# Minibinder design review: Bacteriovoracales single-stranded DNA-binding protein

The target is the single-stranded DNA-binding protein from Bacteriovoracales.

Target sequence: MSFSQIIIVGHLGADPDLKYTKSQTPVINLSVGSHERLRPTDPKDKKPKTYWHKCRKFGKLAETYKSMLKKGDKVFLKGQLVYDSWEDRSGRHHKDAIIEIDYLEKMHYENVTIDLGE

Starting binder: GSSLSPEELREEMRFLMEVRRDQLRVGRIELEYARSPAEARRIMREFAGLERKVRAKLRAVMAQ

Predicted structure:
Amino acid sequence: MSFSQIIIVGHLGADPDLKYTKSQTPVINLSVGSHERLRPTDPKDKKPKTYWHKCRKFGKLAETYKSMLKKGDKVFLKGQLVYDSWEDRSGRHHKDAIIEIDYLEKMHYENVTIDLGE
Amino acid sequence: GSSLSPEELREEMRFLMEVRRDQLRVGRIELEYARSPAEARRIMREFAGLERKVRAKLRAVMAQ
């Protein structure tokens, strides 16, 4: 038995990129940014680095994600880290780290439409 | 729906329950690293929203 899991709370860096495989299977590609986790003891003026993750989903949900998500949206996602190996035209080998999404939900920033008695 | 076997429904329920547990764990970690009361409140509200959505999905599966 083995286990691997990636969980990201982050935001989309671009609008979702919906494409179709040769066999006409939908695939959505997302660029999801997460910030470096700062500790309470870090200097308050320390700025967290942003890490960009390539994420994708095959199948019917890919089309749903296209209609549901846009650049800047905050998401909770759970997936598996995989590696795509490929060779460019010059013969150089590449290995891309990709998160294949098992679950994604759009997170709403706190609703600012609240009655403050104004 | 009638298109999913009882076993497939049980597997979907297990998966969603795992998502719910993961959301709770991640929410607690996010709160541990919160740098202000306002940030902590925002985190709590965002994860409460996630909880409502995953519970709705669980209810939908159980109704099949």

All structures and outcomes here are computed rather than measured, and real binding may differ.

## The two helices and their connecting loop

The first variant makes the edit L50W in the starting binder, which is the initial baseline. L50, on helix 2, rests against target F76, E105 and M107. In terms of predicted binding, the edit is a large step backward. The binder can no longer be placed reliably, probably because tryptophan is too bulky for this site.

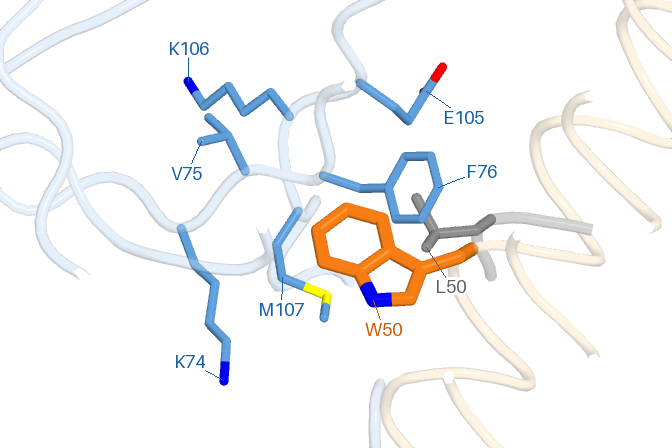
L50W, with the old side chain in gray, the new one in orange, and target residues including F76, E105 and M107 in blue. Dashes in these pictures mark polar contacts in a single prediction; some don't hold up in repeat predictions, and the text doesn't count them.

V26Y and Y33W enlarge two helix 1 residues: V26 touches target I7, and Y33 lies along the target's R37–R39 loop. The binder bearing both is predicted to underperform the baseline. Y26 still meets I7, W33 keeps only R37, and salt bridges appear from binder E18 and R52 to target K78 and E110, respectively. Either larger ring may fit poorly.

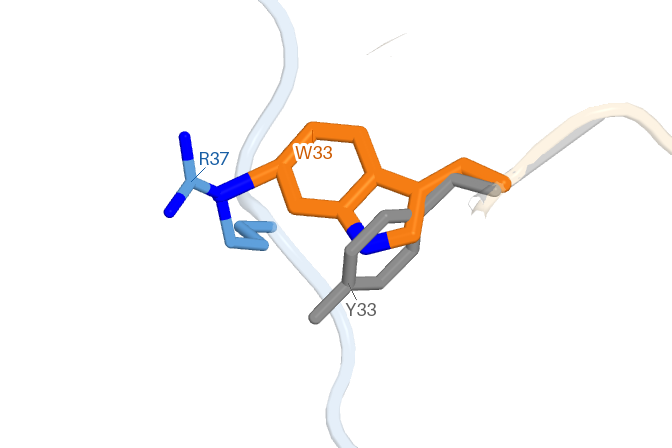
Y33W beside target R37, with the old binder laid onto the new pose.

E46Q and K53I remove two charges from helix 2. E46 forms a salt bridge with target K74 and touches M107, while K53 pairs with target E105 and hydrogen-bonds to H108 and the K106 backbone. Modelled binding suffers badly, and no dependable complex emerges. Isoleucine cannot make any of lysine's polar links, a plausible cause, though neither edit is tested alone.

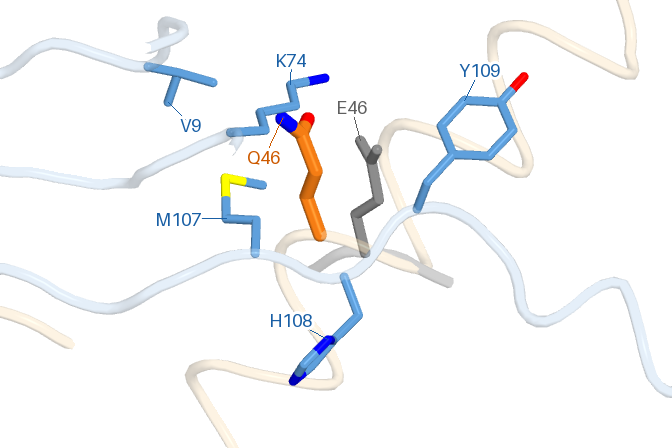
E46Q laid onto the earlier pose, near target K74, M107 and Y109.

Y33D and E46H replace the ring lying on target R37–R39 and the acid paired with target K74. For predicted binding, this is neither a gain nor a loss. D33 forms a salt bridge with R37, and H46 lies against target M107, H108 and Y109. Binder R45 also reaches Y109, and binder R52 pairs with target E110, so new contacts may offset those surrendered.

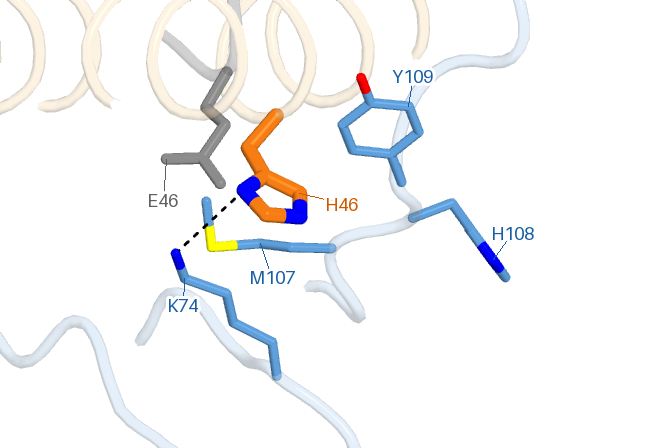
E46H among target K74, M107, H108 and Y109.

R35M alters the binder's loop, where R35 hydrogen-bonds to the backbone of target D42 and P43; the accompanying R42K alters a helix 2 contact with target Y109. This variant is expected to fall far short of the baseline. Its placement becomes uncertain, perhaps because methionine's side chain cannot donate those hydrogen bonds, although R42K may contribute.

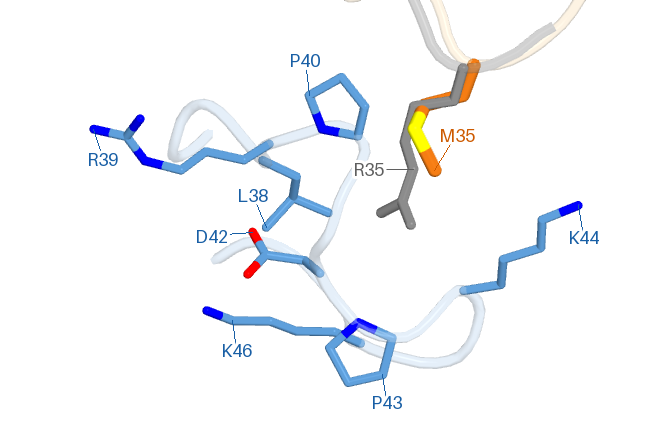
R35M laid onto the earlier pose, near target R39, D42 and P43.

## Helix 1 near target K78, Y103 and R37

V19W replaces a small helix 1 side chain that sits against target Y103. Predicted binding drops sharply. No trustworthy arrangement is found, suggesting too little room for an indole ring.

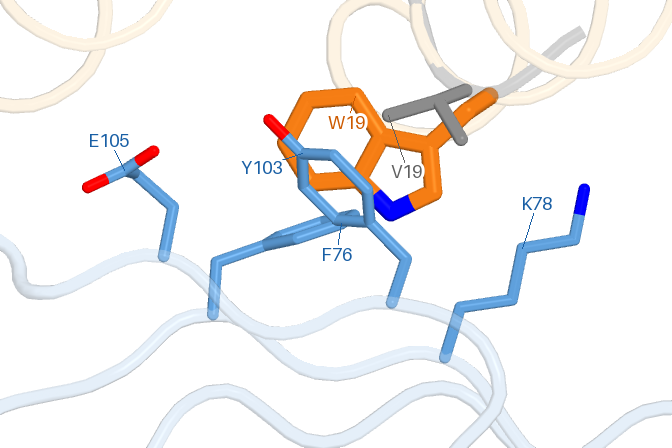
V19W laid onto the earlier pose, among target F76, K78, Y103 and E105.

E18Q neutralizes a helix 1 residue that only grazes target K78. In terms of computed binding, it is an improvement, and this variant becomes the baseline. Q18 makes equally scant contact with K78, so the contacts do not explain the gain.

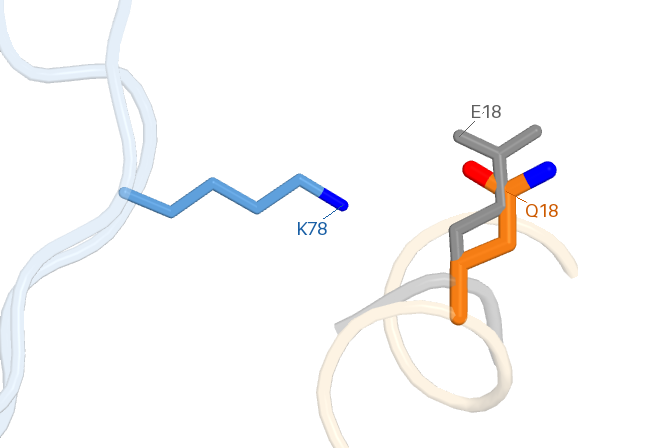
E18Q beside target K78.

F15W and I29N both fall on helix 1, where F15 leans on target D102 and Y103, and I29 brushes target R37. The binder bearing them is predicted to underperform the baseline. W15 keeps D102 but trades Y103 for target K78, while N29 hydrogen-bonds to R37. The larger ring may cost more than that bond returns, but the two effects cannot be separated.

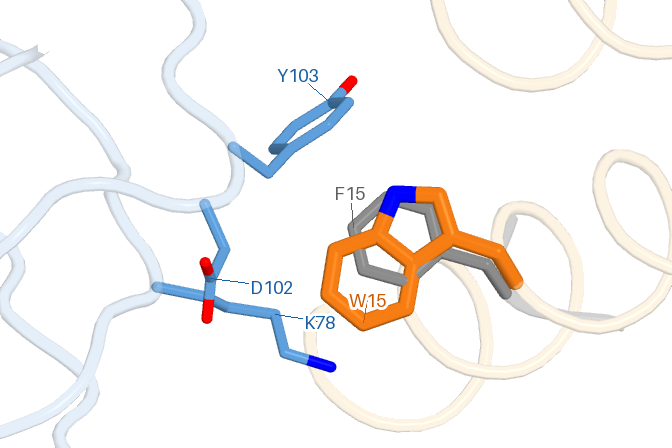
F15W near target K78, D102 and Y103.

V19A and Y33F trim the valine on target Y103 and the tyrosine on target R37 and R39. Modelled binding suffers greatly. Both new residues keep those partners, binder D22 adds packing against target K78, and binder Q23 gains a hydrogen bond to Y103. The contacts leave the loss unexplained; less buried surface or the missing hydroxyl could be responsible.

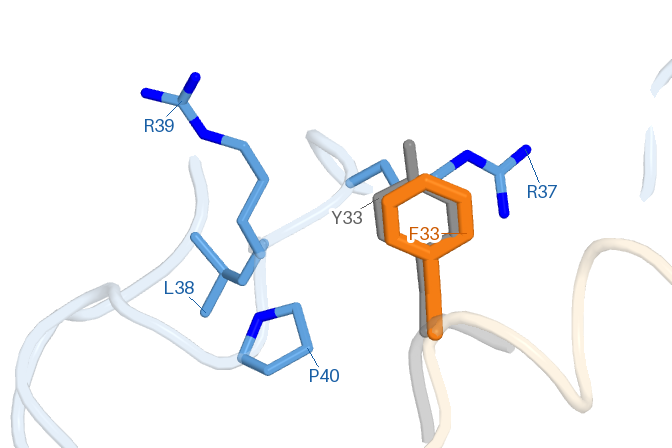
Y33F beside target R37, L38, R39 and P40.

## Helix 2 along target Y103–E110

F47Q and K57A remove a ring touching target M107 and a lysine that hydrogen-bonds to target Y103 and pairs with E105. For predicted binding, this is a major setback. The binder has no well-defined position, plausibly because it gives up a hydrophobic contact and a salt bridge together.

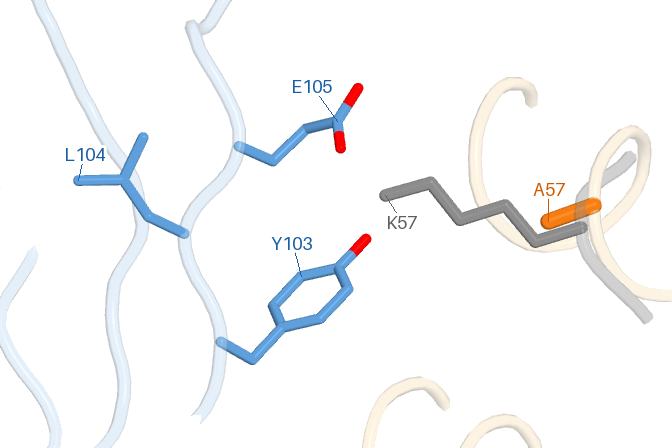
K57A near target Y103, L104 and E105.

R42G and R45M replace two arginines that both lie against target Y109. This variant is expected to perform like the baseline. G42 makes no lasting contact, M45 meets target E110, and binder R35 loses its hydrogen bond to the target D42 backbone. Neither replaced arginine appears essential.

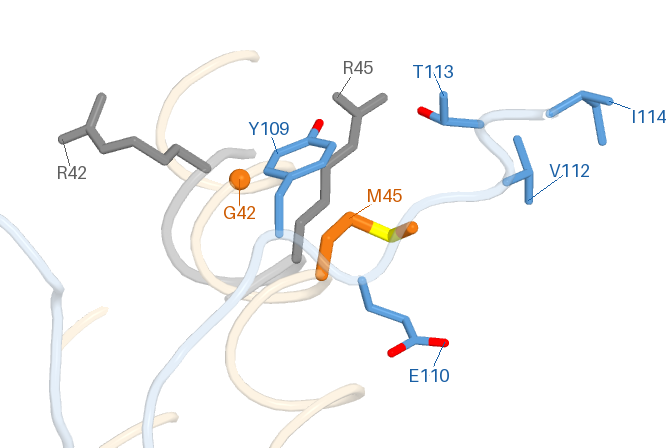
R45M and R42G, with target Y109, E110 and I114.

E46Y substitutes a ring for the acid that pairs with target K74 and touches M107. Predicted binding is essentially unaffected. Y46 spreads over target K74 and M107–Y109, and binder R45 and A48 reach target E110. That packing may balance the loss of the salt bridge, of binder F15's contact with target D102, and of binder K53's bond to the target K106 backbone.

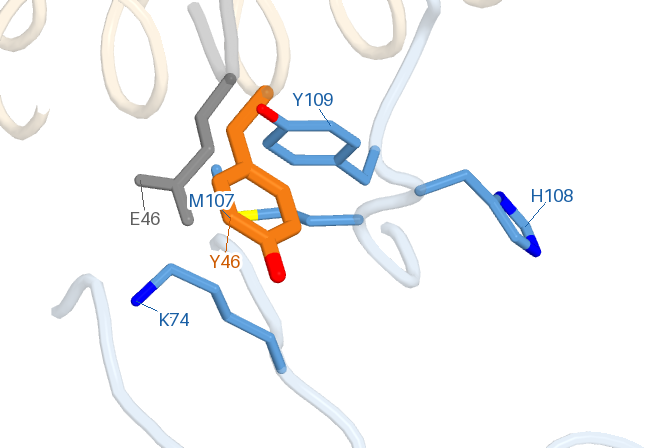
E46Y among target K74, M107, H108 and Y109.

## Helix 1 opposite target D102 and R37

F15N removes the ring on target D102 and Y103, while I29E puts an acid where isoleucine scarcely reaches target R37. In terms of predicted binding, the pair is an improvement, and both edits join E18Q in the baseline. N15 has no persistent partner, whereas E29 lies against R37 and forms a salt bridge with it. Charge pairing is the likelier explanation, though it is not isolated.

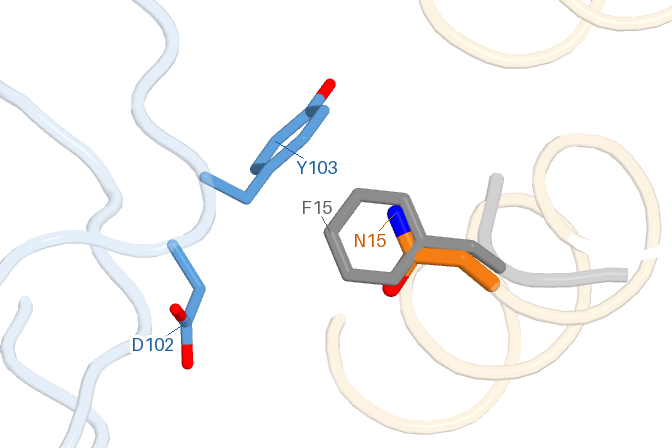
F15N near target D102 and Y103.

## The edge near target K74 and Y109

R42Q removes a positive charge on helix 2 that now sits close to target K74, also positive. The binder bearing it is predicted to match the baseline. Q42 settles against target Y109, and any repulsion relieved seems minor.

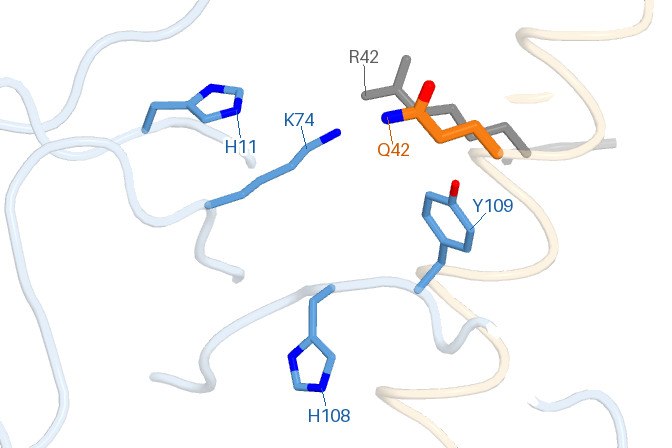
R42Q with target H11, K74, H108 and Y109.

R42H replaces the same arginine near target K74 with a mostly neutral ring. Computed binding is about the same. H42 also meets target Y109, consistent with a tolerant position.

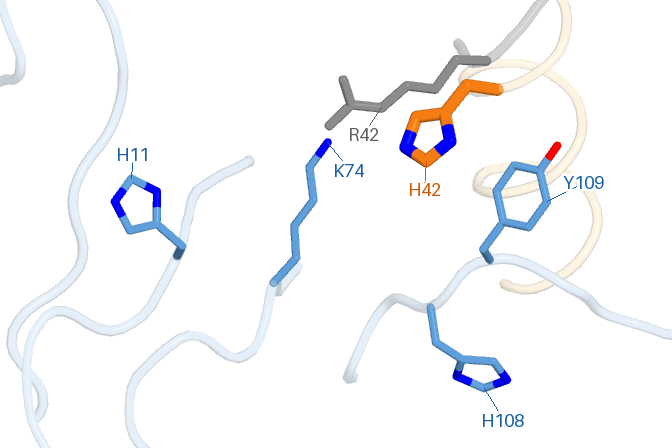
R42H with target H11, K74, H108 and Y109.

E46H, this time alone, replaces the acid paired with target K74. The prediction is neither a gain nor a loss. H46 contacts target K74, M107 and Y109, and binder R45 reaches target E110, so packing again seems able to stand in for the salt bridge.

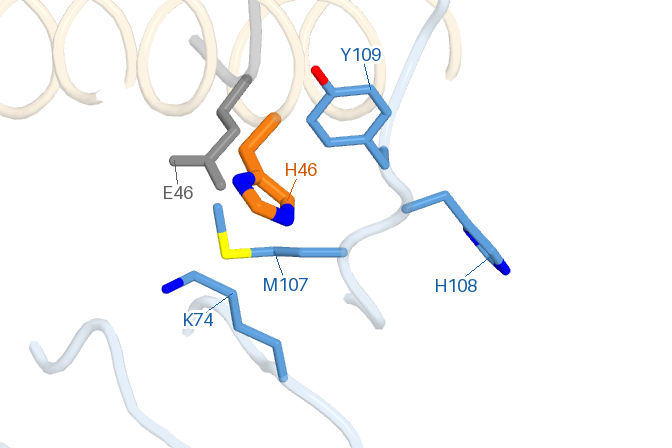
E46H near target K74, M107, H108 and Y109.

N15F restores the original ring at a position now without steady contact, and R45F replaces an arginine that skims target H108 and I114. This variant is expected to perform like the baseline. F15 regains target D102 and Y103, F45 rests on target Y109, and binder Y33 hydrogen-bonds to target R39. The added contacts apparently count for little, hinting that the earlier gain owes more to I29E than to F15N.

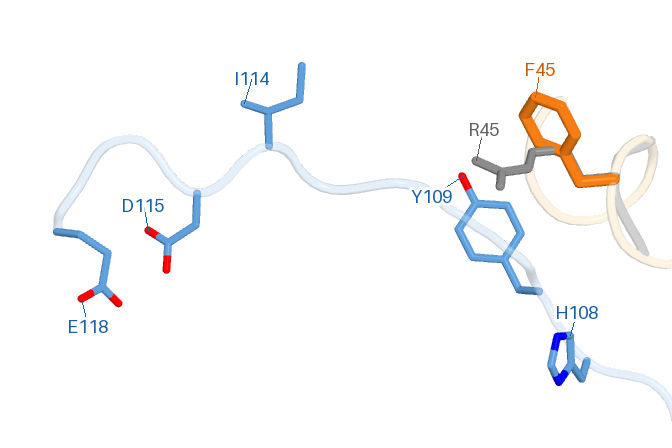
R45F near target H108, Y109 and I114.

## Target M107 and the R37–P40 loop

E29D shortens the helix 1 acid paired with target R37, and F47V shrinks the helix 2 residue on target M107. Predicted binding suffers. D29 hardly reaches R37, V47 has no stable partner, and binder E46 stops packing against target K74. Both replacements are probably too short to hold their contacts.

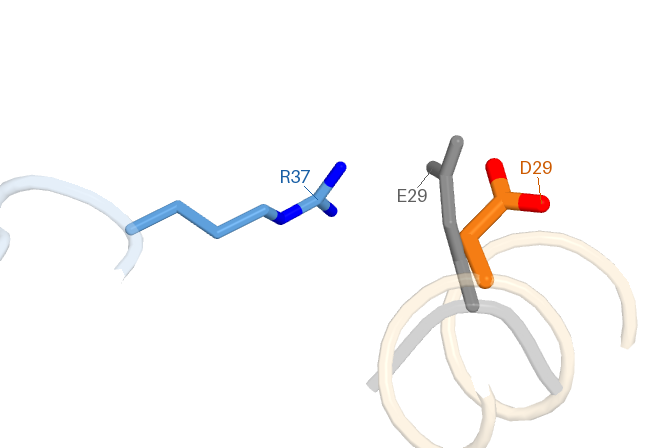
E29D beside target R37.

A34V enlarges a binder loop residue that just reaches target P40, while F47E replaces the ring on target M107 with an acid. In terms of modelled binding, this is a large step backward. No reliable complex is predicted. A charge against methionine is likely unfavorable, though valine could also disturb the loop.

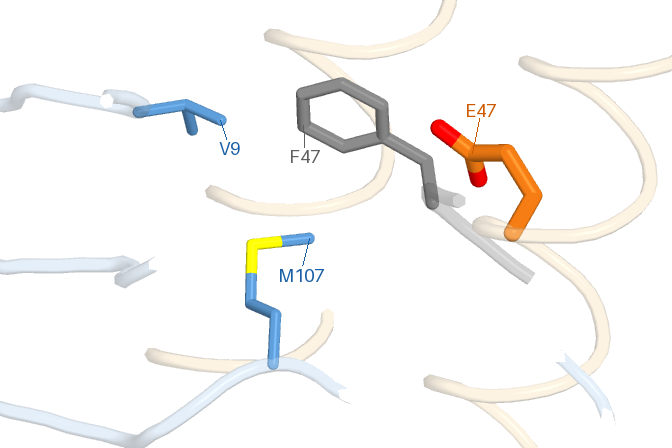
F47E laid onto the earlier pose, near target V9 and M107.

## The whole interface

The best design carries F15N, E18Q and I29E. It is predicted to bind far better than the starting binder, with a confidently modelled interface.

Final binder: GSSLSPEELREEMRNLMQVRRDQLRVGREELEYARSPAEARRIMREFAGLERKVRAKLRAVMAQ

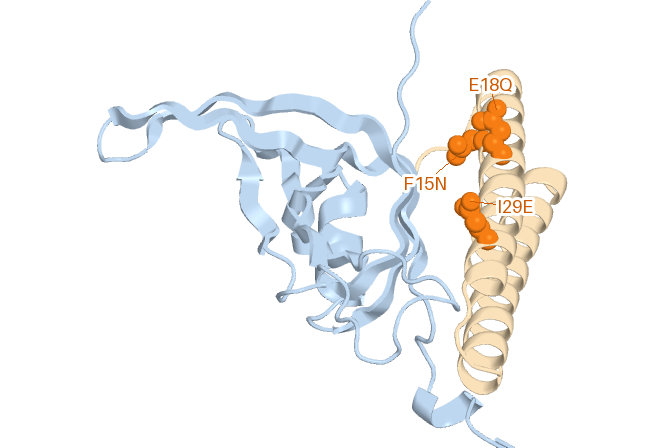
The final complex, with the target in pale blue, the binder in pale orange, and side chains that differ from the start as orange spheres.

The predictions favor a closely fitted, largely hydrophobic center: binder V19 on target Y103, binder Q23 and V26 on target F76, and binder F47 and L50 on target M107. Positions 19 and 50 appear to suit their existing aliphatic side chains, since tryptophan alone at either is strongly disfavored. Every variant that shrinks V19, enlarges V26 or replaces F47 also fares worse, though always alongside a second edit.

Around that center, the predictions favor complementary charges: binder D22 with target K78, a full-length glutamate at binder position 29 with target R37, and binder K53 and K57 with target E105. Binder Y33 lies on the target loop, whose backbone accepts hydrogen bonds from binder R35. Paired edits argue against nonpolar replacements for R35, K53 or K57, and against other aromatic rings at position 33. Glutamine is preferred to glutamate at binder position 18, for no evident reason. Binder positions 15, 42, 45 and 46 accept varied side chains, but extra packing there brings no predicted gain.